Engineer: Which surface of Marinomonas TusB does this 94-residue minibinder cover? Here are the sequences.

Target: MKLYQINQSQYPSSVEEDWLGSLTAGDAVLLLEAGVMRALSQPTTLAALQDQQIKVCFRQTDLDAYGIQANIGVAISDLKWVELTQQYSKIVSW

Starting binder: HNPPSPAERRRIAEEADQTRELLINLAKRAVENGEMSRKDMRRFERALRAAKNARELLGVLEKMEVELADAQATIRQLLRILKGVLKVLIIRAQ

Structure prediction before any mutation:
Amino acid sequence: MKLYQINQSQYPSSVEEDWLGSLTAGDAVLLLEAGVMRALSQPTTLAALQDQQIKVCFRQTDLDAYGIQANIGVAISDLKWVELTQQYSKIVSW
Amino acid sequence: HNPPSPAERRRIAEEADQTRELLINLAKRAVENGEMSRKDMRRFERALRAAKNARELLGVLEKMEVELADAQATIRQLLRILKGVLKVLIIRAQ
């Protein structure tokens, strides 16, 4: 099971297709840094991931810094973030 | 600035305890990866369990950072996150 750490609001389009296409049920996505902007820019995409049994998380600290309230997924603390990285067998960043 | 309430002090202590256990788990992960000796891991575990508060935990963490300077990026990222958590706990306890 993989944990994807997504830290940009948009990657180049081939990278976007690759990371979204490589997710499978039971995987998780953590949106952090500028990646939290996707709560506003890609809500339908994130909702579709949840429909595929992919957990969608946001780093609360970054949501607060950007003034964003996420209406989908779960905002998590940094302690919960560390717990997640210890629970998943593969951590993927771009 | 007001000193923390009794309820706030309990929450600070709980988060410090969670951080201690996550640091111990991180040292165990480093042993599994071949990035720390079992002897060093036990030394750090003993020091972490003896730490009385977030400030003392931070001191042990900083020594762990030196030992794990060449560890995998994931381990170094977890140390950075937990260091930030401890710095916030120190401020909240004042």

Analyst: Mainly one helix, where the target's hydrophobic L79, W81 and V82 lie among the polar D78, E83, T85 and Q86. The binder meets it with E15, Q18 and L22 from helix 1, and L78, I81, L82 and V85 from helix 4. Every structure and outcome here is predicted, and none is measured.

Engineer: The starting binder is our incumbent, the best design so far. Its R29, on helix 1, only grazes target T85 and Q86. Would you expect R29M to destabilise the complex?

Analyst: No, the complex is likely much more stable, and this mutant becomes the incumbent. M29 rests against target Q86, while binder N25 gains both packing and a hydrogen bond there. A flexible, uncharged side chain may settle more easily beside that glutamine.

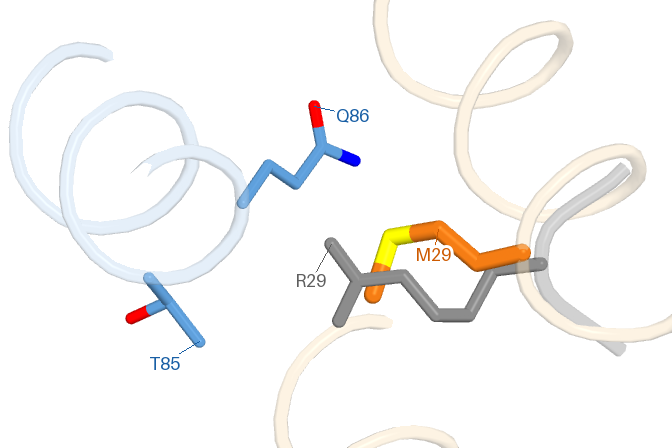
Binder edit R29M near target T85 and Q86, with the old side chain gray, the new one orange and target residues blue. Each close-up shows one of several predicted models, with close polar atoms joined by dashes; a bond that most other predictions lack is treated as absent in the text.

Engineer: With M29 lying against target Q86, is the M29N mutant a better binder than the incumbent?

Analyst: No, it's predicted to be far poorer. No reliable bound arrangement emerges, so contacts can't explain it. Asparagine may simply be too short for this position.

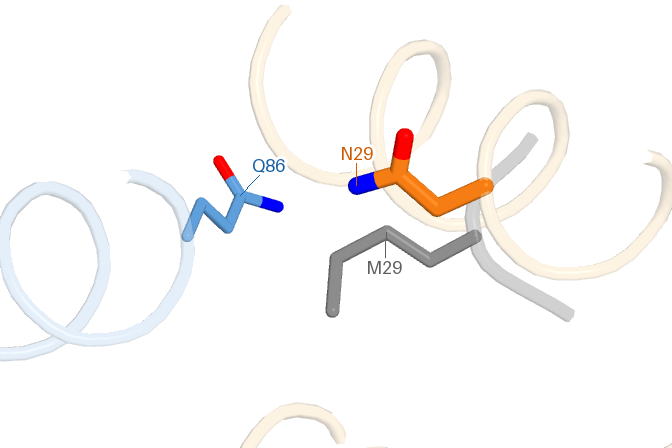
Binder edit M29N beside target Q86.

Engineer: Binder Q18, on helix 1, leans on target L79. Would Q18I loosen the hold?

Analyst: Yes, the modelled hold loosens greatly, and the binder's placement becomes uncertain. Isoleucine might seem a natural partner for leucine, but branching close to the backbone may fit poorly here.

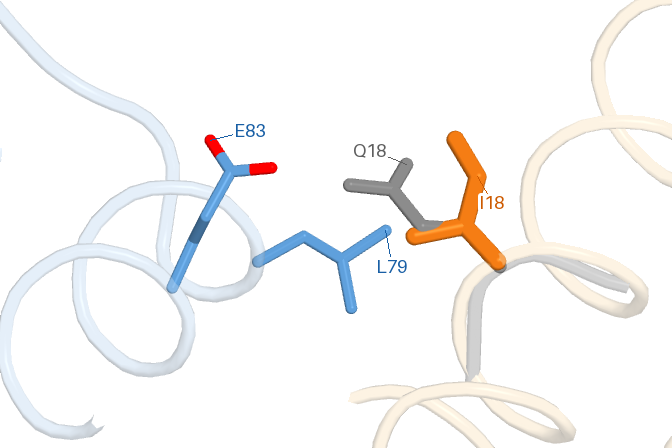
Binder edit Q18I with target L79 and E83.

Engineer: On the same helix, L26 just brushes target Q86. Does L26T leave binding intact?

Analyst: Yes, and predicted binding improves, so T26 joins M29 in the incumbent. The threonine hydrogen-bonds to target Q86. Binder L78 also gains contact with that residue, while N25 loses its packing there. Giving the amide a polar partner probably outweighs a marginal hydrophobic touch.

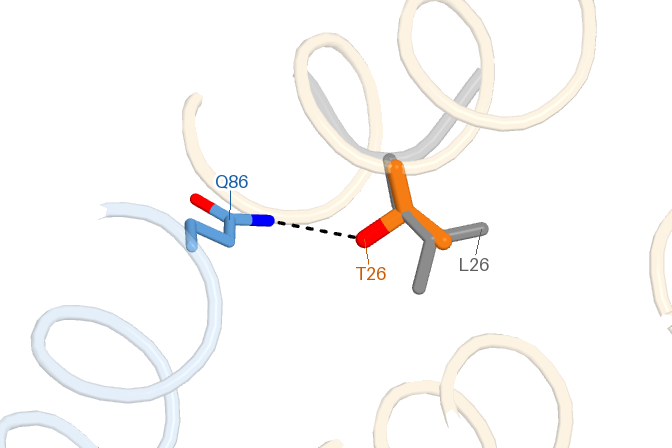
Binder edit L26T next to target Q86.

Engineer: Over on helix 4, V85 sits against target L79. Would you expect V85W to destabilise the complex?

Analyst: Yes, it is likely severely destabilised. There is no trustworthy structure to inspect, but tryptophan's double ring probably overfills a space that suits valine.

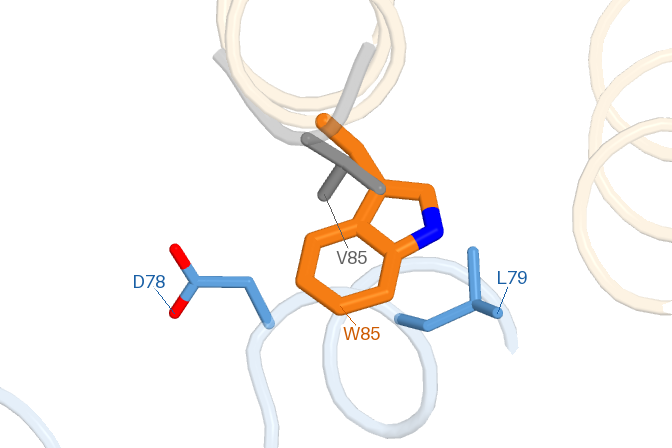
Binder edit V85W with target D78 and L79.

Engineer: Binder I81, also on helix 4, touches target D78, W81 and V82. Does I81M make a better binder than the incumbent?

Analyst: No, a much poorer one, by prediction. Methionine keeps target W81 and V82 but loses D78. An unbranched chain may fill this spot less snugly than a branched one.

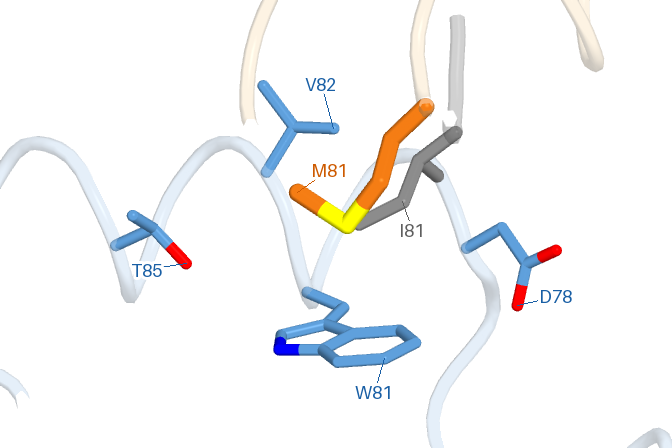
Binder edit I81M among target D78, W81, V82 and T85.

Engineer: A turn away, binder L78 contacts target V82, T85 and Q86. Would L78F loosen the grip?

Analyst: Yes, the expected grip is far looser. Phenylalanine touches the same residues, and binder N25 regains its packing against target Q86, so the contacts don't explain the loss. The rigid ring may be awkward to accommodate.

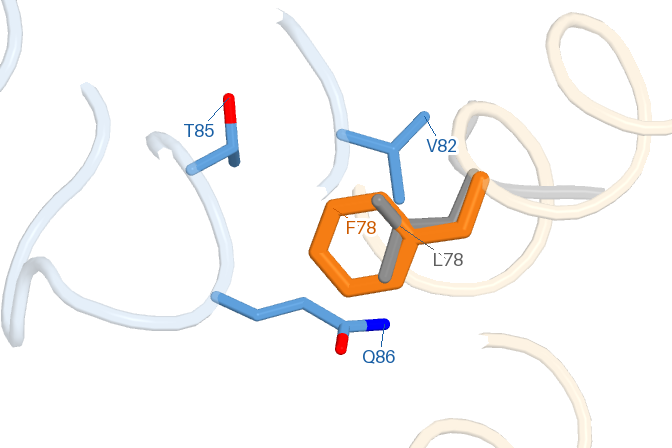
Binder edit L78F facing target V82, T85 and Q86.

Engineer: That leaves leucine against target V82, T85 and Q86. Does L78Q leave binding intact?

Analyst: Yes, and computed binding improves greatly, so the incumbent takes on Q78. Glutamine keeps contact with target V82 and Q86 and hydrogen-bonds to T85 and Q86, while binder N25 again nestles against Q86. Its stem apparently preserves the packing as its amide satisfies polar groups that leucine can only cover.

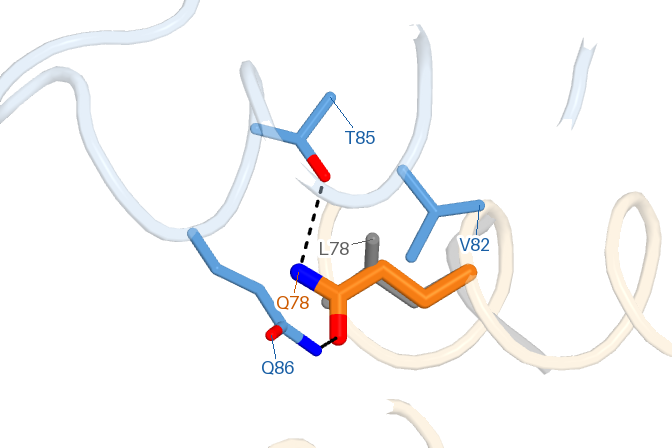
Binder edit L78Q facing target V82, T85 and Q86.

Engineer: Binder T26 has its hydrogen bond to target Q86. Would you expect T26R to destabilise the complex?

Analyst: Yes, likely by a wide margin. Arginine only skims target Q86, without that bond. Binder Q78 shifts its packing from target Q86 to T85, binder L22 loses a contact with target L79, and binder T74 gains one with target I91. The long side chain seems to unsettle the arrangement around Q86.

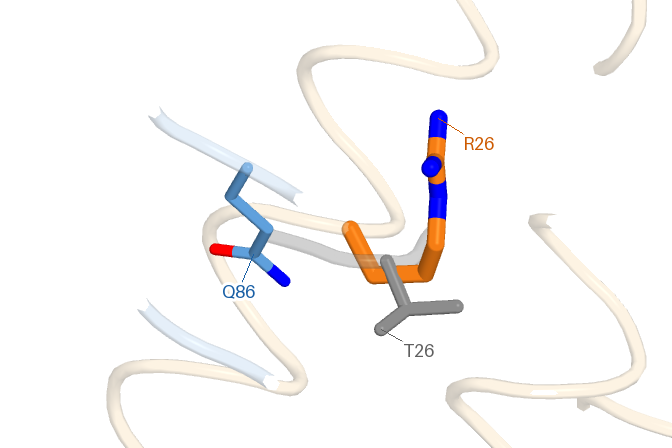
Binder edit T26R beside target Q86.

Engineer: Binder Q78 touches target V82 and Q86 and hydrogen-bonds to T85 and Q86. Is the Q78D mutant a better binder?

Analyst: No, they're predicted to be on par, and Q78 stays. The aspartate retains target V82 and the bond to T85, but not Q86. Binder T74 picks up target I91, and binder L22 loses target L79. The bond to T85 may be the one that matters most.

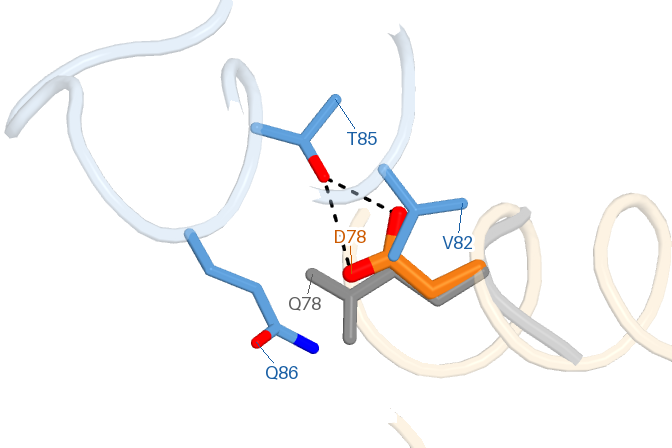
Binder edit Q78D with target V82, T85 and Q86.

Engineer: Binder L82, on helix 4, presses against target V82. Would L82M loosen the hold?

Analyst: No, the modelled hold is about the same, and the incumbent keeps leucine. Methionine meets the same valine, so a hydrophobic side chain of similar size seems sufficient.

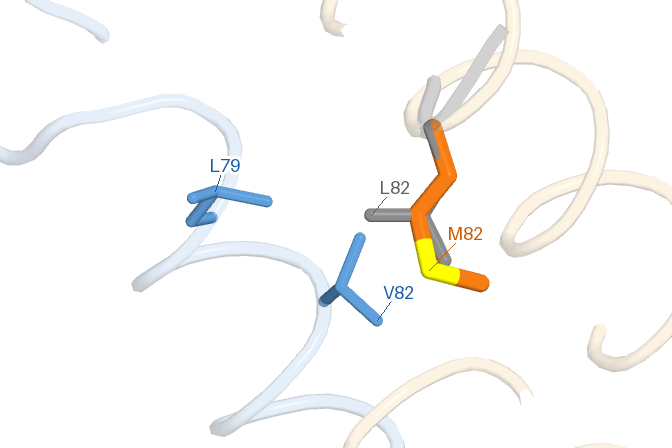
Binder edit L82M near target L79 and V82.

Engineer: Back on helix 1, M29 lies against target Q86. Does M29E leave binding intact?

Analyst: Yes, predicted binding is essentially untouched, and M29 stays. Glutamate makes only glancing contact with target Q86, so close packing here seems dispensable in this incumbent. Length may count for more, since glutamate and methionine both fall between asparagine and arginine, though those two are judged in earlier backgrounds.

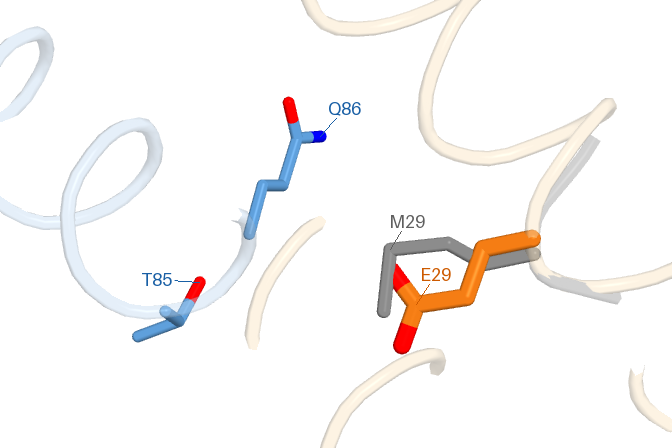
Binder edit M29E near target T85 and Q86.

Engineer: Binder I81 spans target D78, W81 and V82. Would you expect I81V to destabilise the complex?

Analyst: No, stability likely stays about the same, and I81 remains. Valine preserves those contacts, and binder Q77 gains one with target W81. Unlike methionine, valine shares isoleucine's branch next to the backbone, which suggests that shape matters here.

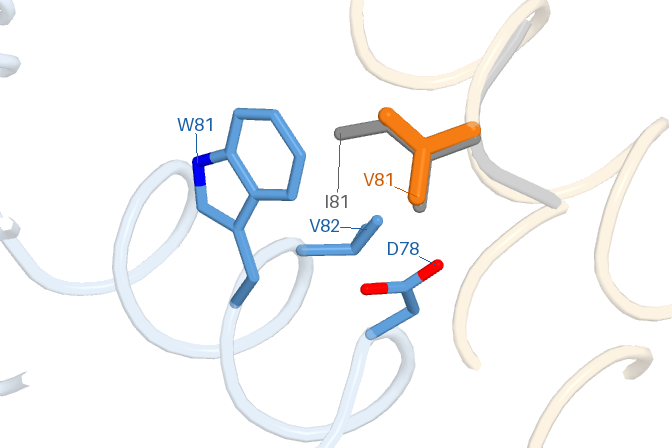
Binder edit I81V among target D78, W81 and V82.

Engineer: Binder L22, on helix 1, touches target L79, V82 and E83, and its backbone hydrogen-bonds to Q86. Does L22F give a better binder than the incumbent?

Analyst: No, the predictions put them level, so leucine stays. Phenylalanine reproduces the contacts and the backbone bond, which implies there is room for a ring.

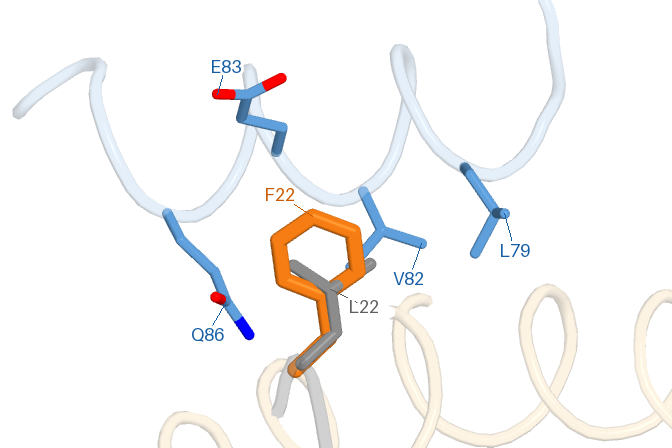
Binder edit L22F with target L79, V82, E83 and Q86.

Engineer: Would L22H, replacing that same leucine over target L79, V82 and E83, loosen the hold?

Analyst: No, the expected hold hardly changes, and L22 is kept. Histidine maintains the contacts and adds a hydrogen bond to the backbone of target L79, while binder N25 loses its packing against target Q86. The new bond may only repay the cost of taking a polar ring out of water.

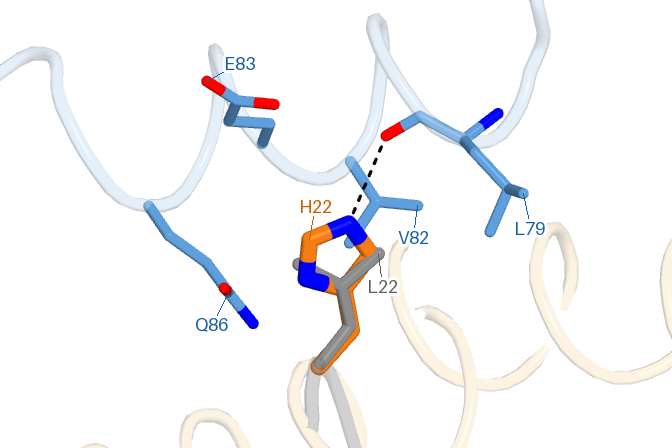
Binder edit L22H with target L79, V82, E83 and Q86.

Engineer: Binder Q78 still meets target V82 and bonds to T85 and Q86. Does Q78V leave binding intact?

Analyst: No, it badly impairs predicted binding. Valine reaches only target V82, and binder L22 loses target L79. The likely cause is a short, nonpolar side chain that cannot supply the hydrogen bonds.

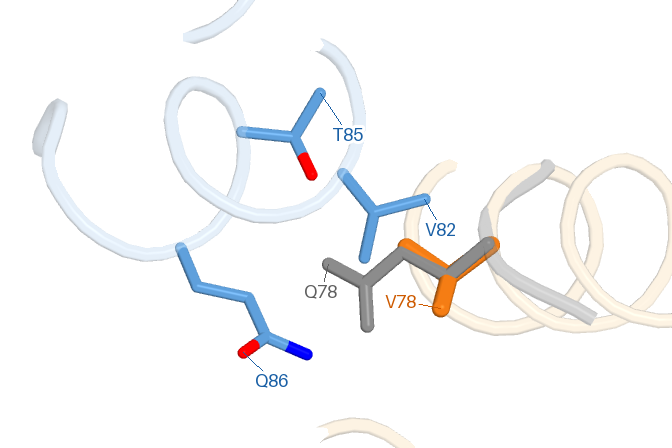
Binder edit Q78V opposite target V82, T85 and Q86.

Engineer: Would you expect Q78Y, in place of that glutamine's contacts with target V82, T85 and Q86, to destabilise the complex?

Analyst: Yes, it is likely far less stable. The mutant can't be placed on the target with any certainty. Tyrosine can hydrogen-bond, but its bulky ring may fit poorly, as phenylalanine's seems to.

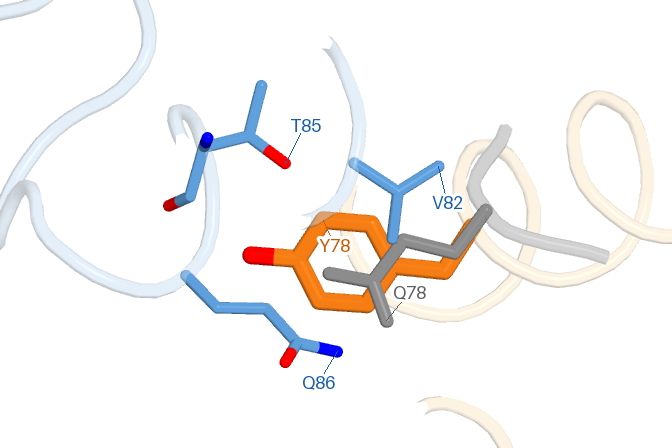
Binder edit Q78Y opposite target V82, T85 and Q86.

Engineer: Which design comes out best overall?

Analyst: The incumbent, R29M+L26T+L78Q. It is predicted to bind far better than the starting design, and its interface is modelled with confidence.

Final binder: HNPPSPAERRRIAEEADQTRELLINTAKMAVENGEMSRKDMRRFERALRAAKNARELLGVLEKMEVELADAQATIRQQLRILKGVLKVLIIRAQ

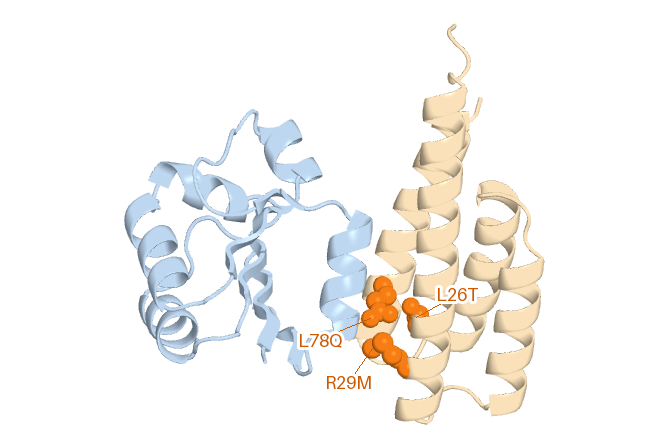
The whole final complex, with the target pale blue, the binder pale orange and the side chains that differ from the start as orange spheres.

Engineer: So what does this target want from a binder?

Analyst: The predictions favor compact packing over its hydrophobic patch and hydrogen-bond partners for its polar edge. On the patch, binder E15, Q18, L22 and V85 cover target L79, while binder L22, Q78, I81 and L82 surround target V82. Binder position 81, which also meets target D78 and W81, does best with isoleucine or valine. Position 82 accepts leucine or methionine, and position 22 takes leucine, phenylalanine or histidine about equally well.

At the edge, binder N25, T26 and Q78 all hydrogen-bond to target Q86, and Q78 also bonds to target T85. Binder Q77 adds a bond to Q5 on a target strand, though no mutant tests its worth. The favored choices on the binder are threonine at 26, glutamine or aspartate at 78, and a medium-length side chain, methionine or glutamate, at 29.

The predictions argue against nonpolar or aromatic residues at binder position 78, arginine at 26, arginine or asparagine at 29, isoleucine at 18, methionine at 81 and tryptophan at 85. Added bulk or hydrophobicity is no dependable route to tighter predicted binding here, because each side chain has to suit the shape and polarity of the spot it faces.